# Mutating a minibinder against Rap1 GTPase-GDP dissociation stimulator 1

The starting design was an 81-residue minibinder that laid two helices against a mostly helical surface of Rap1 GTPase-GDP dissociation stimulator 1. Nothing was measured in a lab: every structure and outcome here was computed.

Target sequence: MDNLSDTLKKLKITAADRTEGSLEGCLDCLLQALAQNNAETSEKIQGSGILQLFANLLTPQASCTAKVADIIAEVAKNEFMRIPCVDAGLISPLVQLLNSKDQEVLLQTGRALGNICYDSRKYQDIGDTFTTFKEL

Starting binder: RRRIRRELRRVRRRRRRLMRLDAHLNRKFQSRIEELKAAGGSEEDREEIRSNRRAKKELREFFGGPEEPLEREIRRLAALA

Folding the sequences together gives this model.
Amino acid sequence: MDNLSDTLKKLKITAADRTEGSLEGCLDCLLQALAQNNAETSEKIQGSGILQLFANLLTPQASCTAKVADIIAEVAKNEFMRIPCVDAGLISPLVQLLNSKDQEVLLQTGRALGNICYDSRKYQDIGDTFTTFKEL
Amino acid sequence: RRRIRRELRRVRRRRRRLMRLDAHLNRKFQSRIEELKAAGGSEEDREEIRSNRRAKKELREFFGGPEEPLEREIRRLAALA
């Protein structure tokens, strides 16, 4: 039925309660929905306000960090979602994850940052969002 | 003219930042590969080496070469400047 709406509702509750078991299932559903229809799913993710919650889930210690970064990378394939990802505060925690020793976290974080910071001529320069990259 | 040169500088700056990210990730994956080679030959270690090599290849394709859109835009703008 409308599985995406139910998933987003559960994700907001699960992220607030930090219940990791339910969180993984919700994140898997989001990845599947993004694979089926990125534009529609990204729009619903933005409208739900869940992007700000993702910033809290991007920690080196969380078991779902790589999956959250993967979702962000998929969302940021949509050029209209890049500014919303920046506005949600996702750059700082993603840049911090570039020092992770978890190979899947590094891969998905790199994809996410690359997509968010790829700027076409249609979008304004995000400024020096990558200022910390000079340290790399 | 002046606008084209300004836009060229902006696109070059963005491309350079993406290349720094690519270089950082490449170093991380290559460093892990070298660690695993030095540690010995368990099947888990060999599988992790293969996984790291796939990740390096995936990221190289993601960040592209001369056909990458920002590289193409740089060439287009430079020709107009």

On binder helix 1, Leu21 sat against target Leu98, Leu113 and Phe133, while Leu25, Lys28 and Phe29 gathered around target Leu106. Binder Arg14 and Arg17 paired with target aspartates. Helix 2 ran from target Leu107 past Arg111 and Gly114 to Tyr118. Each trial was made from, and compared with, the best design so far, called the reference.

## 1. Arg17→Lys, Phe29→Arg, Leu59→Asn, Glu68→Asp

Binder Arg17 contacted target Gly127, Asp128 and Phe130, Phe29 and Leu59 shared target Leu107, and Glu68 grazed target Tyr118. The set was predicted to be unfavorable for binding. The variant could not be placed reliably, perhaps because polar side chains replaced the hydrophobic cover of target Leu107.

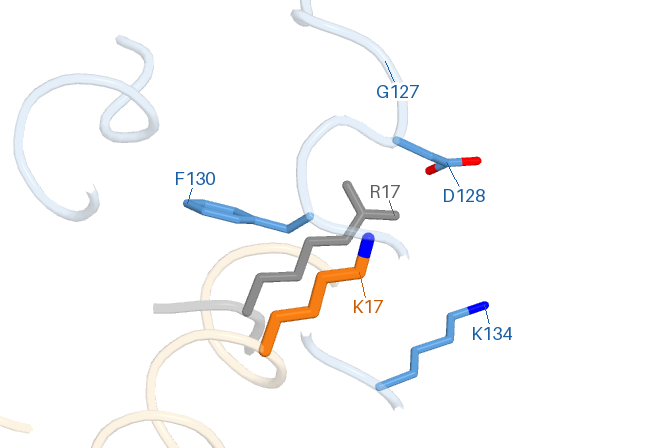
Arg17→Lys overlaid on the reference pose near target Asp128 and Phe130, with the old side chain gray, the new one orange and target residues blue. The close-ups each come from a single predicted structure, whose polar contacts are dashed; the text counts only contacts that most of the models share.

## 2. Arg14→Lys, Arg20→Asn, His24→Asn, Glu48→Tyr

Binder Arg14 formed a salt bridge with target Asp119, and His24 hydrogen-bonded to the backbone of target Leu98. Binder Arg20 made only glancing contact, and Glu48 none that held. These mutations were likely a setback. No dependable pose emerged, though the shorter Asn24 may have missed the backbone bond.

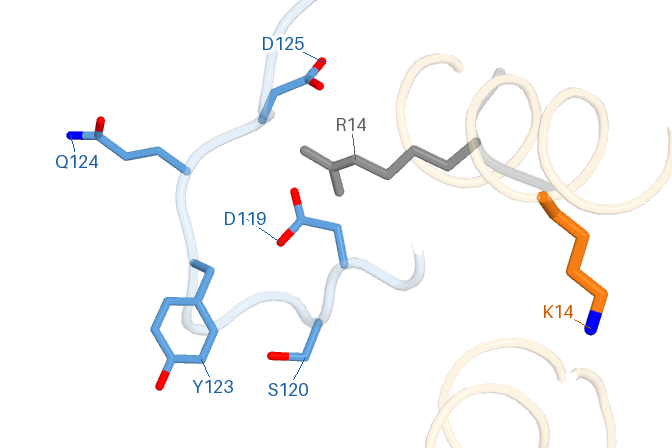
Arg14→Lys overlaid on the reference pose near target Asp119 and Ser120.

## 3. Lys28→Trp, Phe29→Val

Both helix 1 residues rested on target Leu106, and Phe29 also reached target Gln103 and Leu107. In the prediction, this pair disfavored binding. The pose was uncertain, but tryptophan may have crowded the site, or valine may have covered less of it than the ring had.

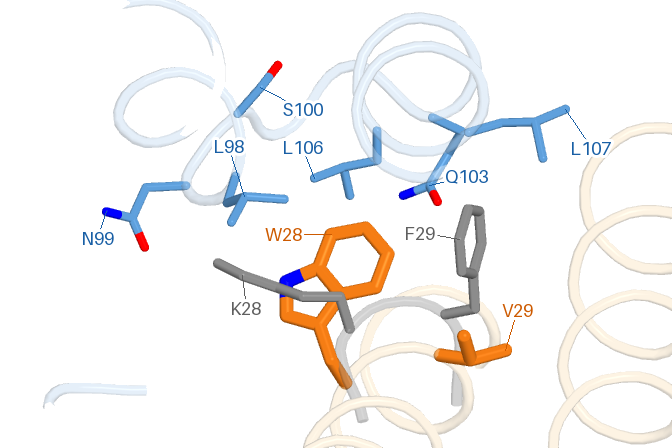
Lys28→Trp and Phe29→Val overlaid on the reference pose near target Gln103, Leu106 and Leu107.

## 4. Arg14→Tyr, Leu21→Ile, Arg27→Lys, Glu58→Asp

Binder Arg14 paired with target Asp119, and Leu21 filled the patch around target Leu113. Binder Arg27 and Glu58 only skimmed the surface. The variant reduced predicted binding. It had no clear placement, and either the lost charge or isoleucine's different branching could have contributed.

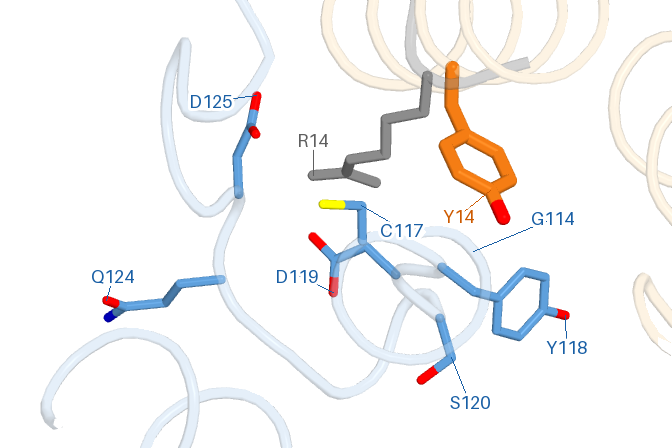
Arg14→Tyr overlaid on the reference pose near target Tyr118 and Asp119.

## 5. Leu59→Glu

Leu59, on binder helix 2, lay against target Leu107. This single mutation was computed to be unfavorable for binding. The complex became poorly defined, plausibly because a carboxylate is costly to bury against leucine.

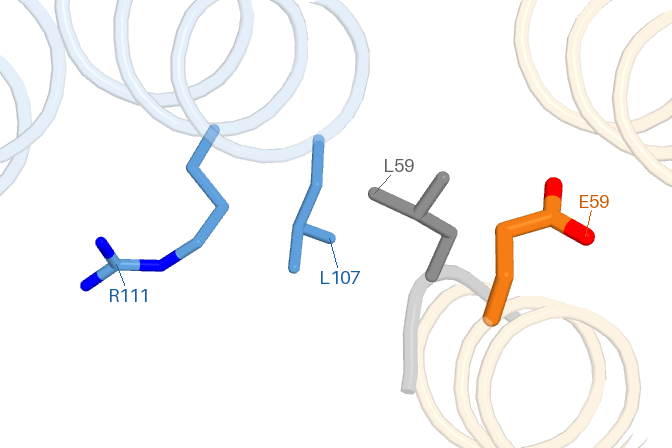
Leu59→Glu overlaid on the reference pose near target Leu107 and Arg111.

## 6. Arg20→Phe, Leu25→Val

On binder helix 1, Arg20 brushed target Phe133 and Lys134, and Leu25 leaned on target Leu106. The pair was likely a step backward. No trustworthy pose showed why, but valine has less reach than leucine and suits helices less well.

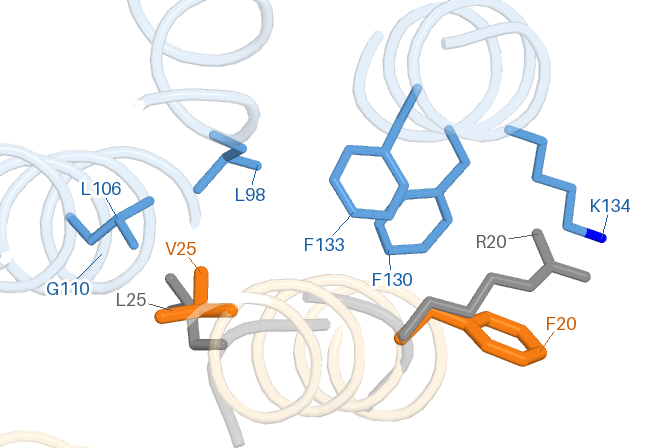
Leu25→Val and Arg20→Phe near target Leu106, Phe133 and Lys134.

## 7. Arg13→Gln, Phe29→Pro, Ala55→Leu, Phe63→Leu

Binder Phe29 and Ala55 both met target Leu107, Phe63 covered target Gly114, and Arg13 had no lasting partner. Together the mutations disfavored modelled binding. The placement was unresolved. Losing the Phe29 ring may again have mattered, and proline probably also strained helix 1.

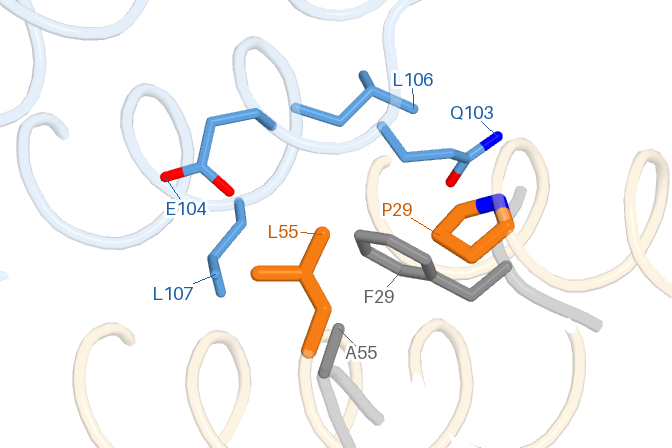
Phe29→Pro and Ala55→Leu overlaid on the reference pose near target Gln103 and Leu107.

## 8. Arg10→Ser, Arg76→Glu

Neither arginine, one on each binder helix, touched the target consistently. The variant improved predicted binding and became the reference.

Binder Ser10 grazed target Gln124, while Glu76 stayed free. Binder Arg14 gained contact with target Ser120, and Arg17 lost its bonds to target Gly127 and Asp128. These shifts did not clearly explain the gain, but trimming the binder's dense positive charge may have helped.

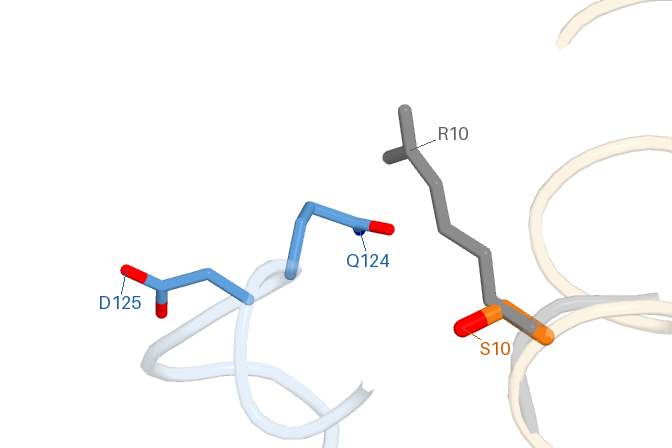
Arg10→Ser near target Gln124 and Asp125.

## 9. Arg20→Thr, Leu21→Trp, Asn52→His, Leu59→Phe

Binder Arg20 skimmed target Lys134, Leu21 occupied its hydrophobic patch, Asn52 met target Gln103, and Leu59 met target Leu107. The set was predicted to be strongly unfavorable for binding. No reliable arrangement was found, possibly because large rings overfilled sites that fitted leucine.

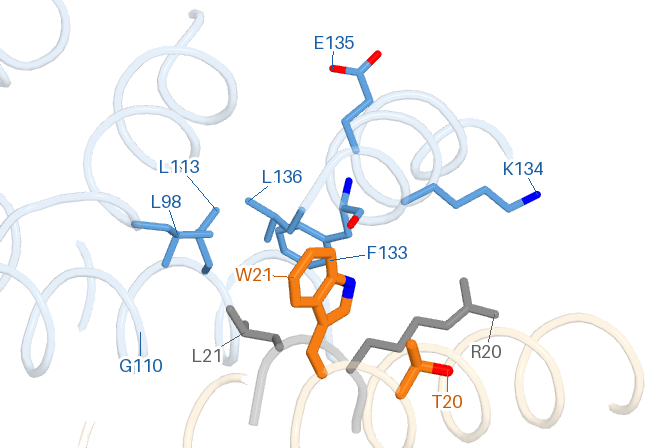
Leu21→Trp and Arg20→Thr overlaid on the reference pose near target Leu98, Leu113 and Phe133.

## 10. Val11→Ala, Ala55→Leu

Binder Val11 had no regular target contact, while Ala55 on helix 2 touched target Leu107. The pair was likely an improvement and was carried forward.

Ala11 remained uninvolved, and Leu55 settled against target Gln103. Binder Pro66 gained target Tyr118, while Arg17 left target Phe130 and Phe29 left target Leu107. Leucine may have filled spare room at the interface, although alanine could also have steadied helix 1.

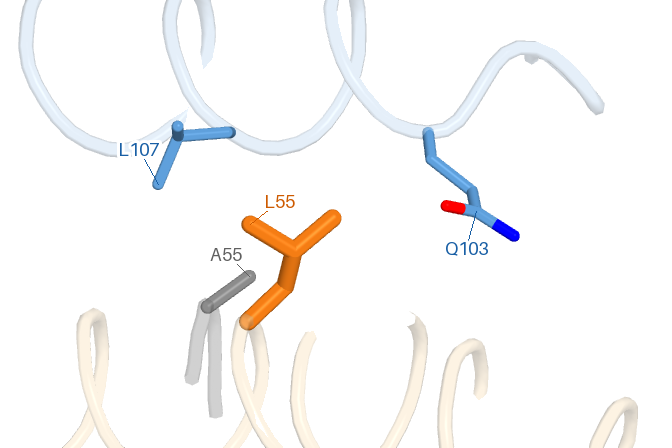
Ala55→Leu near target Gln103 and Leu107.

## 11. Phe29→Leu, Leu59→Lys

Binder Phe29 lay on target Gln103 and Leu106, and Leu59 on target Leu107. These interface mutations strongly disfavored predicted binding. The variant lacked a settled pose. As in trial 5, a charge faced a target leucine, and removing the ring may have added to the cost.

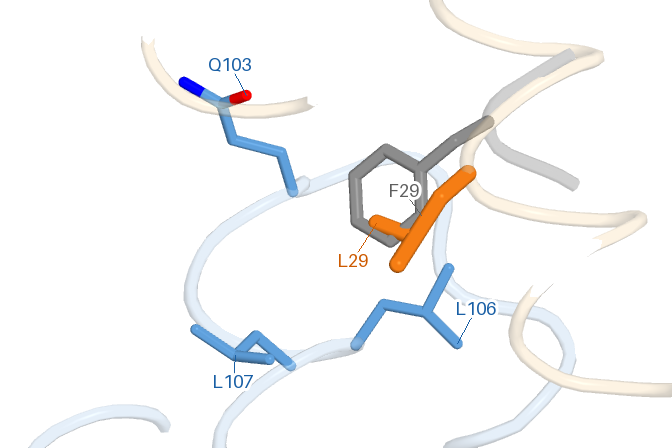
Phe29→Leu near target Gln103, Leu106 and Leu107.

## 12. Pro66→His

Pro66, on binder helix 2, rested against target Tyr118. The variant improved computed binding and became the reference.

His66 kept that contact and hydrogen-bonded to target Asn115, while binder Arg17 regained target Phe130. Histidine probably suited this spot because its ring offers both a flat face for packing and nitrogens for hydrogen bonding.

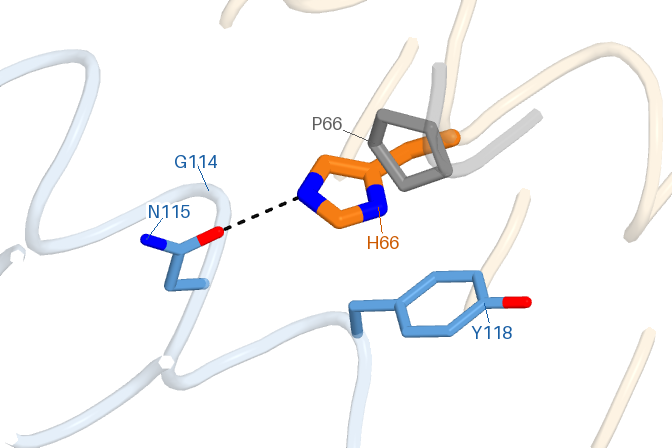
Pro66→His near target Asn115 and Tyr118.

## 13. Arg17→Ile, His24→Ile, Asn52→Val, His66→Met

Binder Arg17 touched target Phe130, and Asn52 now only grazed target Gln103. Binder His24 and His66 hydrogen-bonded to target Leu98 and Asn115, respectively. The set was predicted to be highly unfavorable for binding.

Ile17 met target Cys117, Tyr123 and Gly127, Ile24 met target Phe133, and Met66 met target Gly114 and Tyr118, while Val52 stayed marginal. Both histidine hydrogen bonds vanished, as did one from binder Ser51 to target Gln103. Binder Lys28 switched its hydrogen bond from the backbone of target Asn99 to that of Leu98. The new nonpolar contacts apparently could not repay the polar losses.

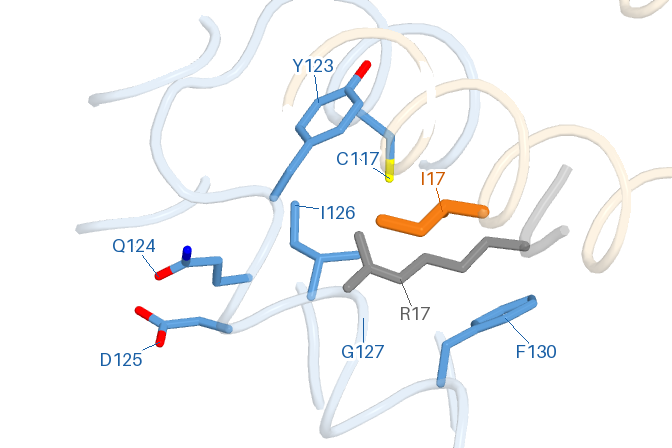
Arg17→Ile near target Cys117, Tyr123 and Gly127.

## 14. Arg15→Leu

Arg15, on binder helix 1, had no stable target partner. The mutation was likely a wash and was not kept. Leucine found no partner either, consistent with a position outside the interface.

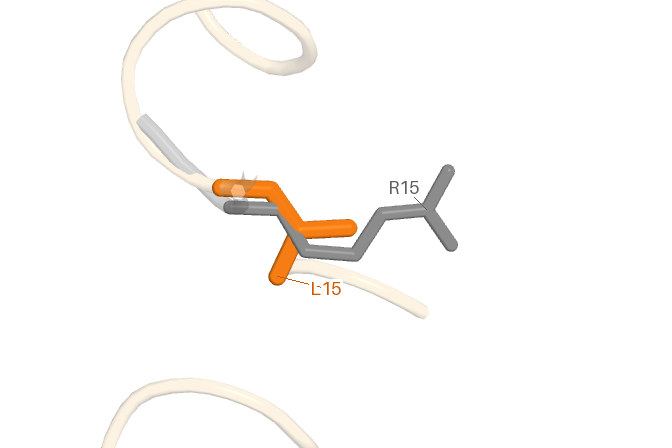
Arg15→Leu, with no target residue close enough to draw.

## 15. Arg17→Ile, Asn52→Val

Binder Arg17 lay on target Phe130, and Asn52 lightly touched target Gln103. The variant greatly reduced predicted binding, even with both histidines intact.

Ile17 met target Cys117, and Val52 still only brushed target Gln103. Binder Ser51 again lost its hydrogen bond, suggesting that the adjacent valine disturbed it, though neither mutation was tested alone.

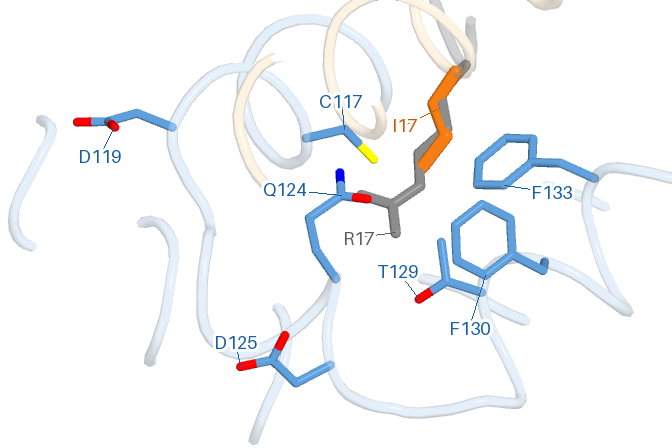
Arg17→Ile near target Cys117 and Phe130.

## 16. Arg13→Met, Arg17→Ile, Leu18→Asn, Glu68→Arg

Binder Arg17 contacted target Phe130 and Leu18 contacted target Gly114, while Arg13 and Glu68 had no persistent contacts. The set was likely an improvement and became the reference.

Ile17 nestled among target Cys117, Phe130 and Phe133, and binder Met13 and Arg16 also closed on Phe130. Binder Asn18 and Arg68 were unengaged, but Phe63 gained target Gly110 and His66 gained target Gly114. A larger hydrophobic cluster may explain the gain. Ile17 had appeared in two much poorer variants, so its new neighbors or the retention of Asn52 may have made the difference.

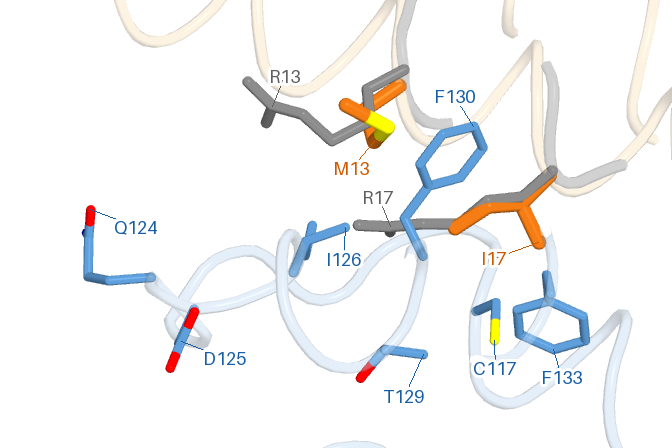
Arg17→Ile and Arg13→Met near target Cys117, Phe130 and Phe133.

## What the target wants from a binder

The trial 16 design was the best overall, predicted to bind far better than the start and with a confidently modelled interface. It combined the mutations of trials 8, 10, 12 and 16.

Final binder: RRRIRRELRSARMRRRINMRLDAHLNRKFQSRIEELKAAGGSEEDREEIRSNRRLKKELREFFGGHERPLEREIRELAALA

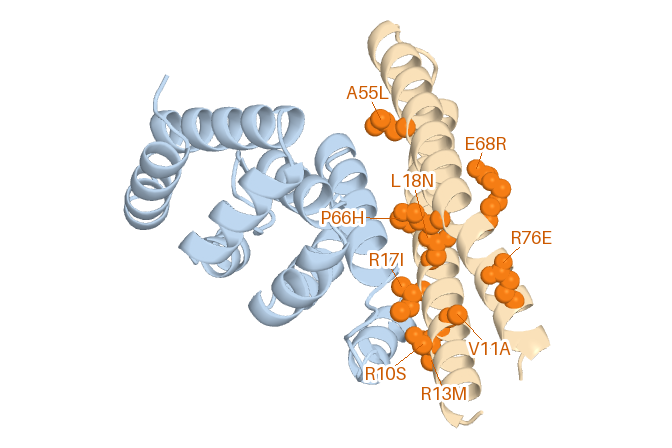
The final complex, with the target pale blue, the binder pale orange and side chains that differ from the start as orange spheres.

The predictions favored a closely fitted hydrophobic center: binder Leu21 against target Leu98, Leu113 and Phe133, binder Leu25 and Phe29 against target Leu106, and binder Leu55 and Leu59 against target Leu107. Binder Phe62 and Phe63 covered the target helix from Gly110 to Asn115, and the nonpolar Met13 and Ile17, adopted within a larger set, covered target Phe130.

Around that center, they favored hydrogen-bonding side chains: binder His66 to target Asn115, binder Ser51 to target Gln103, and binder Arg14, His24 and Lys28 to the target backbone.

The clearest thing to avoid was a charge at binder position 59. Every variant that replaced binder Arg14, Arg20, Leu21, His24, Phe29 or Asn52 also had weaker predicted binding, but each carried several mutations, so those cautions are less certain.